# Designing a nanobody against a NIPSNAP domain-containing protein

Our target is a NIPSNAP domain-containing protein: MSQYQLRVYTLRSPEALVAYENIWSQHIPGMAKHRITTHGVWTVPAAPGSEEPQLYALVSYRDADDVQERLEAYLSSPEFRADMEGFDISQIVGVAESVLTPTADSPLR

Our starting binder is a nanobody, numbered sequentially along its chain: QVQLQESGGGLVQAGGSLRLSCAASGFTISRYLMGWYRQAPGKEREFVAAILTEEFTQYADSVKGRFTISRDNAKNTVYLQMNSLKPEDTAVYYCAARTIRGPKAQEYWGQGTQVTVSS

Co-folded model of the target and the binder:
């Protein structure tokens, strides 16, 4: 079984969201080099009365891998630095993550 | 309880240097996006620098080549080395932390330290 993690990024504006979508298209292959598999990337528009939209990314790590070690290796990598070139990181309000355990009949296990 | 405390501000002549410190408590800085921001009177708060890992730092164009962000994980402290200071760098400098791990997206701010650069 894989170790699943849902990552929720809150962006300061719709423009920042569009920019960050492009970043994530580059993150997918970069993460794969570090044994982090991306299963989906979605956007959620800001709620009425808010300007802070979100990006959701579902990733997984191999069962034998240490999640924190894999993530740190990617965040320290030349791939991550290259992907983030030109993106104003202050546009990320914050990141929330949830550890997900597949149910017995889940299509993703 | 998360707390960020800046220090090292002061008055300095143009062309001089200062090193700001941001001591964190209640969390481990290596698991956060740490950054420096500044606000001059009558202006909006602006981004200065951020550090996510030793291999990932980012700077505002106005400070590139002059300012260096770094951290000491053993002391749980983030630094901003400011060289070749200009009067335009005069501002209150704030340390910030943003969650990159954990169940909630959170942003924490220090109280700020004044930097004044005289001509």

Every structure and effect described here is computed, resting on a model's assessment of a predicted interface rather than on measurement.

## p.Leu52Phe

We begin in the binder's CDR2 with p.Leu52Phe, which is predicted to be very damaging. The leucine rests against Leu75 and Phe80 in a helical part of the target. With phenylalanine, the model cannot place the nanobody reliably. Both side chains are hydrophobic, so the likely problem is fit: a rigid ring may be too bulky here.

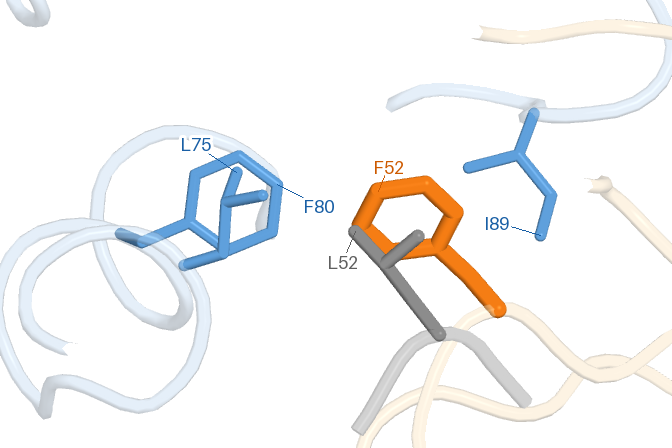
Binder p.Leu52Phe, with the old side chain in gray, the new one in orange, and target Leu75, Phe80 and Ile89 in blue. Here and below, any dashes link polar atoms that lie close in one sampled model; the discussion ignores those that don't recur across predictions.

## p.Phe56Asp

Nearby, p.Phe56Asp is expected to reduce affinity sharply. Binder Phe56 lies among target Phe80, Arg81, Met84 and Ile89, whereas the aspartate mutant has no dependable binding geometry. We might imagine aspartate pairing with that arginine, but the patch is mostly nonpolar, and a small charged group is probably a poor substitute for the ring.

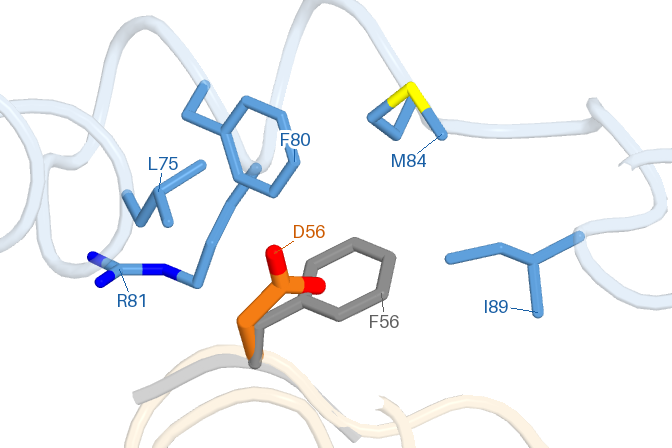
Binder p.Phe56Asp, laid onto the earlier design's pose, with target Phe80, Arg81, Met84 and Ile89.

## p.Arg98Thr

Moving to CDR3, we find that p.Arg98Thr is favored by the calculation. The arginine donates a hydrogen bond to the backbone of target Ile92 and leans on Val93, but it also brings positive charge close to target Arg12. Threonine only grazes target Ile92, Val93 and Gly94. Relief from repulsion plausibly outweighs the lost contacts, and this becomes the best design so far.

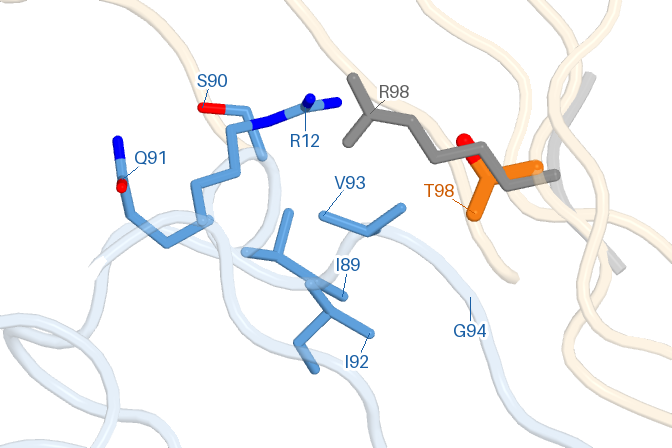
Binder p.Arg98Thr, with target Arg12, Ile92, Val93 and Gly94.

## p.Arg31Tyr + p.Phe56Tyr + p.Arg101Met

For p.Arg31Tyr + p.Phe56Tyr + p.Arg101Met, the predicted effect is strongly negative. Beforehand, binder Arg31 in CDR1 brushes target Gln68, and Phe56 occupies its nonpolar patch. Binder Arg101 hydrogen-bonds to target Gln68, contacts Leu71 and Glu97, and forms a salt bridge with Glu72. Afterwards, the arrangement of the complex is uncertain. Burying a hydroxyl at 56 could be costly, but we cannot separate the three replacements.

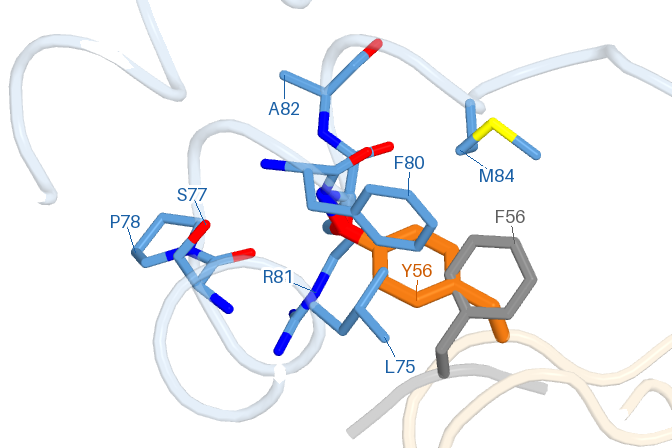
Binder p.Phe56Tyr, with target Leu75, Phe80, Arg81 and Met84.

## p.Glu55Lys + p.Thr98Ile + p.Ile100Leu

The calculation strongly disfavors p.Glu55Lys + p.Thr98Ile + p.Ile100Leu. Lys55 keeps the glutamate's contact with target Ser76, and its backbone hydrogen-bonds to target Arg81. Ile98 settles against target Gly94, which threonine only skims. Leu100 loses the hydrogen bond between its backbone and target Arg7. That loss, or lysine's positive charge near Arg81, might matter, though this mutant isolates neither.

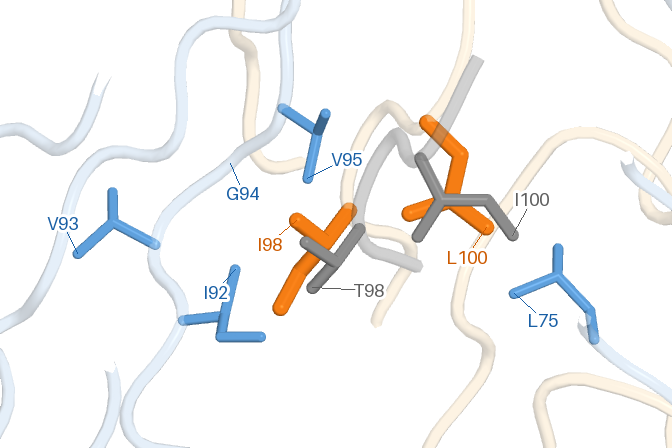
Binder p.Thr98Ile + p.Ile100Leu, with target Leu75 and Ile92 through Val95.

## p.Ile100Leu

On its own, p.Ile100Leu is predicted to be harmless. The hydrogen bond to target Arg7 survives, which is reasonable because it uses the binder's backbone. So leucine alone does not account for the preceding mutant's decline. With nothing gained, Ile100 stays.

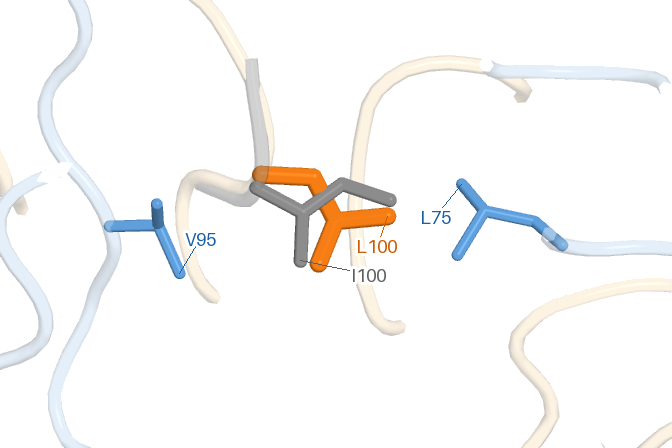
Binder p.Ile100Leu, with target Leu75 and Val95.

## p.Gly102Tyr

A large reduction in affinity is expected from p.Gly102Tyr. Binder Gly102 hydrogen-bonds through its backbone to Glu97 on a target strand, including a main-chain pairing. The tyrosine mutant yields no trustworthy placement. Glycine allows close approach and unusual backbone angles, and a large ring may deny the loop either.

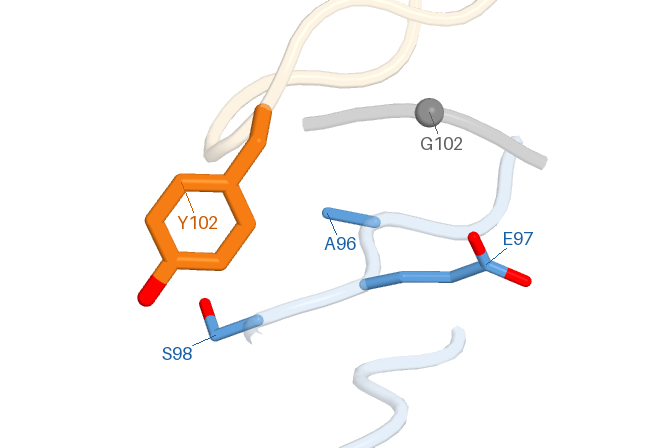
Binder p.Gly102Tyr, laid onto the earlier design's pose, with target Ala96, Glu97 and Ser98.

## p.Glu54Asp

Back in CDR2, p.Glu54Asp is predicted to be helpful. The replacement keeps the negative charge and shortens the side chain by one carbon. Neither residue touches the target consistently, so the contacts do not explain the gain. Asp54 joins Thr98 in the best design so far.

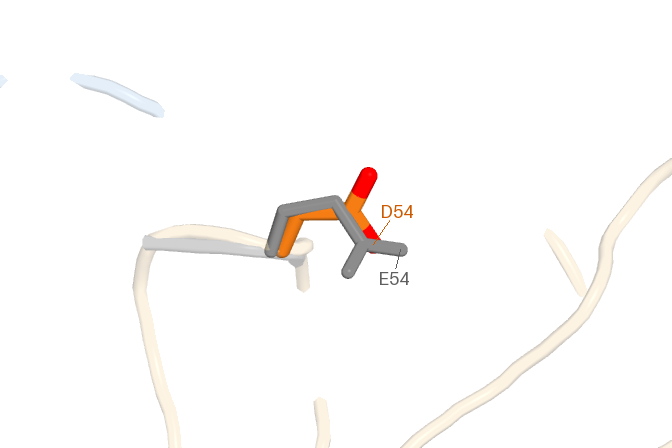
Binder p.Glu54Asp, with no target residue close enough to be drawn.

## p.Thr98Val

With p.Thr98Val, predicted affinity is essentially unchanged. Valine resembles threonine in shape and makes the same glancing contacts with target Ile92, Val93 and Gly94. Elsewhere, binder Arg101 gains contact with target Glu97, while binder Glu107 loses contact with target Val93. The hydroxyl seems dispensable, but Thr98 is retained.

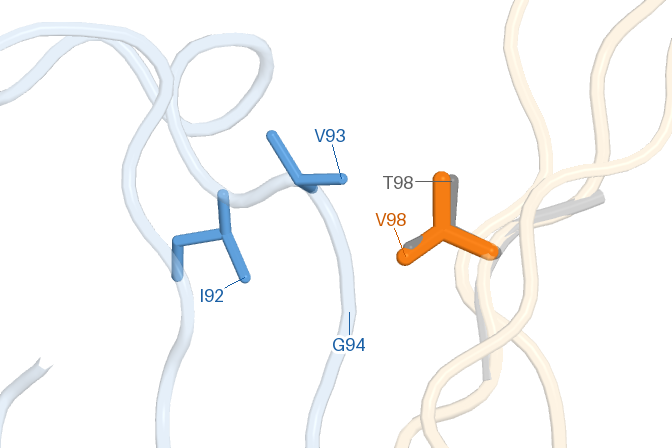
Binder p.Thr98Val, with target Ile92, Val93 and Gly94.

## p.Ala105Phe

Further along CDR3, p.Ala105Phe is predicted to be harmful. Alanine sits against target Gly94 and Val95, while phenylalanine keeps only Gly94. Binder Arg31 and Ile100 also lose their hydrogen bonds to target Gln68 and Arg7, respectively, and binder Glu107 comes away from target Val93. Such scattered losses suggest that the ring nudges the whole nanobody out of position.

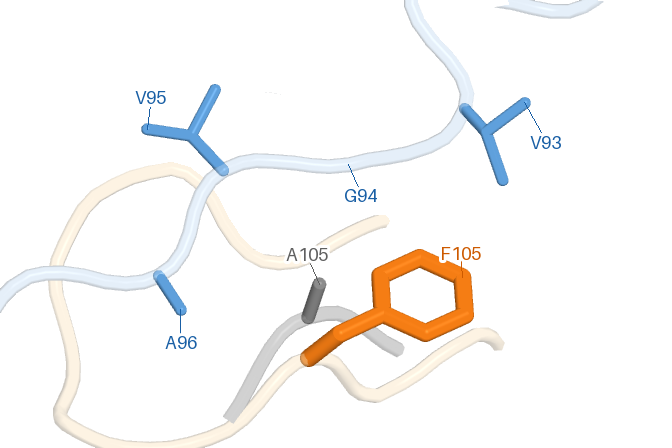
Binder p.Ala105Phe, with target Val93 through Ala96.

## p.Thr98Arg

Restoring the original residue through p.Thr98Arg has a negative predicted effect. Arginine meets target Val93 more fully than threonine does, but again approaches the positive target Arg12. Contacts at binder Arg101 and Glu107 shift just as they do with the tolerated valine, which points toward arginine's own charge or bulk as the cause.

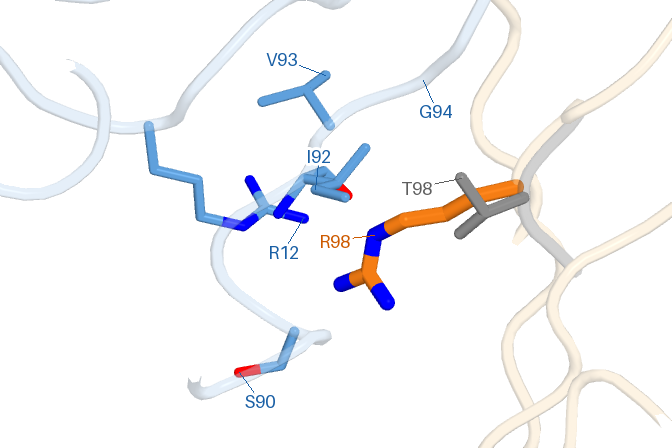
Binder p.Thr98Arg, with target Arg12, Ile92, Val93 and Gly94.

## p.Glu55Ala + p.Arg101Tyr + p.Lys104Glu

Together, p.Glu55Ala + p.Arg101Tyr + p.Lys104Glu are expected to enhance affinity. Ala55 preserves the contact with target Ser76, and its backbone gains a hydrogen bond to target Arg81. Tyr101 gives up arginine's hydrogen bond to target Gln68 and salt bridge with Glu72, and lies against target Leu71 and Glu97. Glu104, like the lysine before it, only skims target Val95 and Ala96.

A broad aromatic face may serve better at 101 than polar bonds that compete with water, or the lower positive charge may help. We cannot credit any single replacement, and all three enter the best design so far.

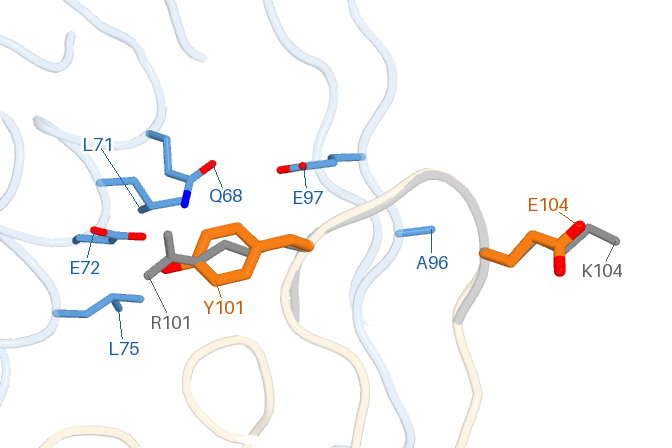
Binder p.Arg101Tyr + p.Lys104Glu, with target Gln68, Leu71, Glu72, Ala96 and Glu97.

## p.Ala55Glu

The reversal p.Ala55Glu is predicted to be tolerated, with no real change. Glutamate keeps both the contact with target Ser76 and the backbone hydrogen bond to target Arg81. The preceding gain therefore probably comes from binder Tyr101, Glu104 or both. Ala55 remains in place.

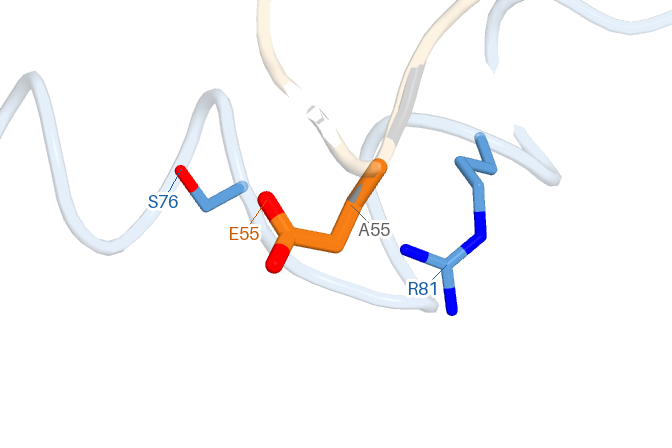
Binder p.Ala55Glu, with target Ser76 and Arg81.

## p.Ile100Leu

Now p.Ile100Leu returns on the updated design, and here the calculation disfavors it. Either residue hydrogen-bonds through its backbone to target Arg7, so the contacts offer no explanation. Notice that the binder has changed, including at neighboring position 101: a replacement tolerated in one background need not be tolerated in another.

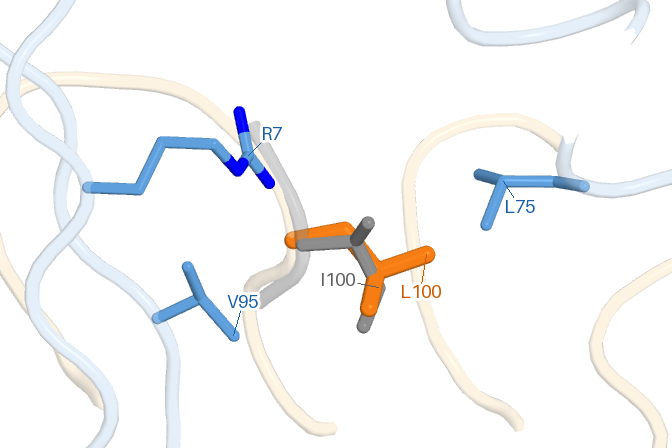
Binder p.Ile100Leu, with target Arg7, Leu75 and Val95.

## p.Ala55Ser

For p.Ala55Ser, the predicted effect is neutral, and alanine is kept. Serine still lies against target Ser76, though the backbone hydrogen bond to target Arg81 disappears. Since alanine, glutamate and serine fare alike, neither that bond nor the choice among these side chains appears decisive.

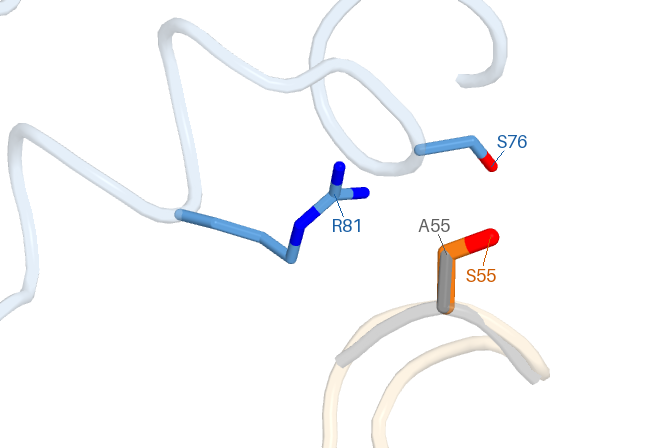
Binder p.Ala55Ser, with target Ser76 and Arg81.

## p.Thr99Val + p.Glu104Ser + p.Ala105Ser

The mutant p.Thr99Val + p.Glu104Ser + p.Ala105Ser is predicted to be highly damaging. Val99 maintains main-chain pairing with target Val95 but lacks the hydroxyl through which threonine also bonds to that backbone. Ser104 remains peripheral, and Ser105 contacts target Gly94 but no longer Val95. Binder Thr98 settles onto target Gly94, while binder Gly102 loses a hydrogen bond to target Glu97. CDR3 seems to fit the strand less well, although no one replacement can be blamed.

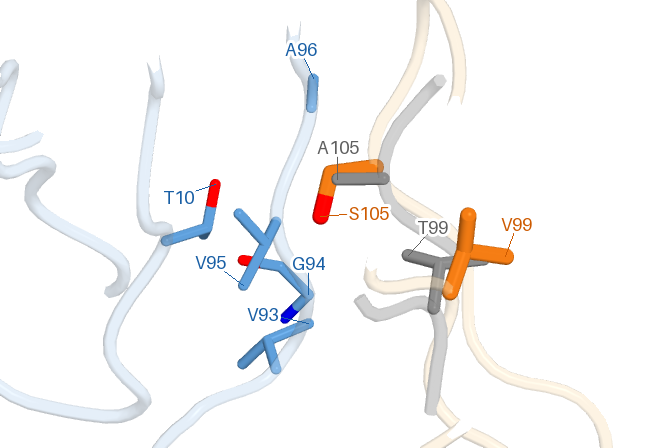
Binder p.Thr99Val + p.Ala105Ser, with target Thr10 and Val93 through Ala96.

## p.Thr98Glu

Next, p.Thr98Glu is expected to reduce affinity greatly. Threonine sits lightly beside target Ile92, Val93 and Gly94; with glutamate, the model finds no convincing complex. If charge near target Arg12 were the whole story, an acid ought to help. More likely, this spot disfavors long, charged side chains of either sign.

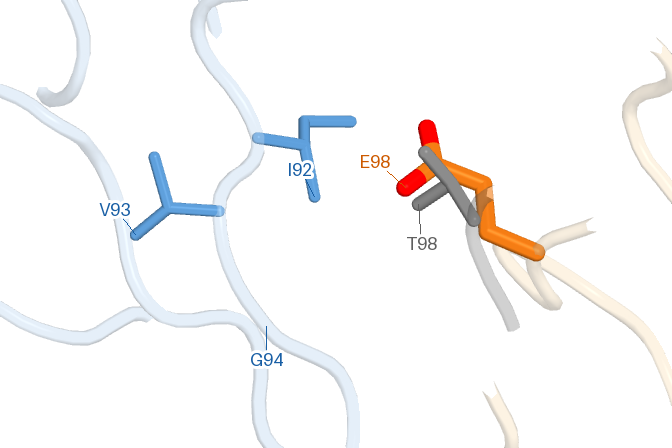
Binder p.Thr98Glu, with target Ile92, Val93 and Gly94.

## p.Thr98Arg

Applied to the best design so far, p.Thr98Arg has a strongly negative predicted effect. In place of threonine's light touch, arginine again presses on target Val93 and comes close to Arg12. Over in CDR2, binder Ala55 loses its backbone hydrogen bond to target Arg81. This fits a preference for a compact, uncharged residue at 98, and threonine stays.

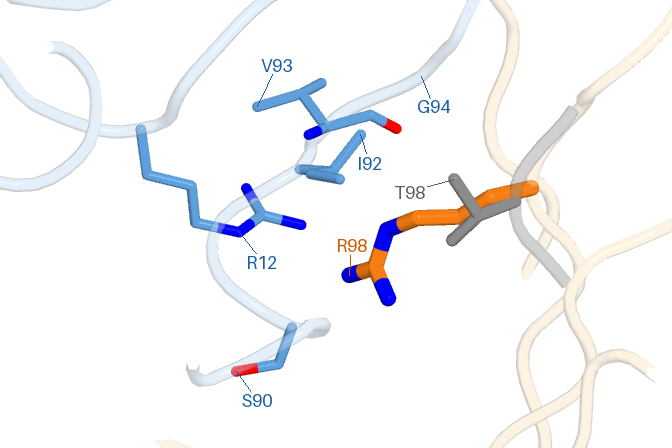
Binder p.Thr98Arg, with target Arg12, Ser90, Ile92 and Val93.

## The resulting design

The best design overall carries p.Glu54Asp + p.Glu55Ala + p.Arg98Thr + p.Arg101Tyr + p.Lys104Glu. The calculation favors it strongly over the starting nanobody, and its interface is predicted with confidence.

Here is its sequence: QVQLQESGGGLVQAGGSLRLSCAASGFTISRYLMGWYRQAPGKEREFVAAILTDAFTQYADSVKGRFTISRDNAKNTVYLQMNSLKPEDTAVYYCAATTIYGPEAQEYWGQGTQVTVSS

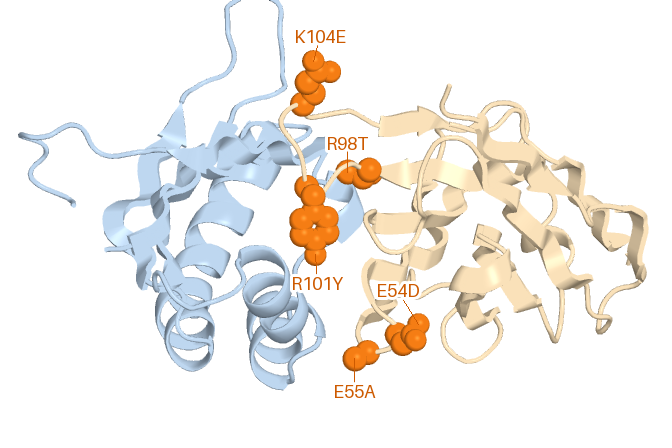
The whole final complex, with the target in pale blue, the binder in pale orange, and side chains that differ from the start as orange spheres.

## What this target wants from a binder

The predictions favor hydrophobic side chains against the target's helical patch: binder Leu52 on Leu75 and Phe80, and binder Phe56 among Phe80, Arg81, Met84 and Ile89. Binder Leu33, Tyr37, Phe47 and Gln58 extend the interface around target Ile89 and Ser90, though no mutant tests them.

Along the target strand, they favor a CDR3 that pairs backbone to backbone, with Thr99 adding its hydroxyl, glycine at 102 and a small alanine at 105. Near target Arg12, which forms a salt bridge with binder Glu107, they favor threonine or valine at 98. Binder Tyr101 and Glu104 are favored as a pair, Asp54 is favored for unexplained reasons, isoleucine is the safer choice at 100, and position 55 accepts alanine, serine or glutamate.

They argue against aromatic bulk at binder positions 52, 102 and 105, aspartate at 56, and arginine or glutamate at 98.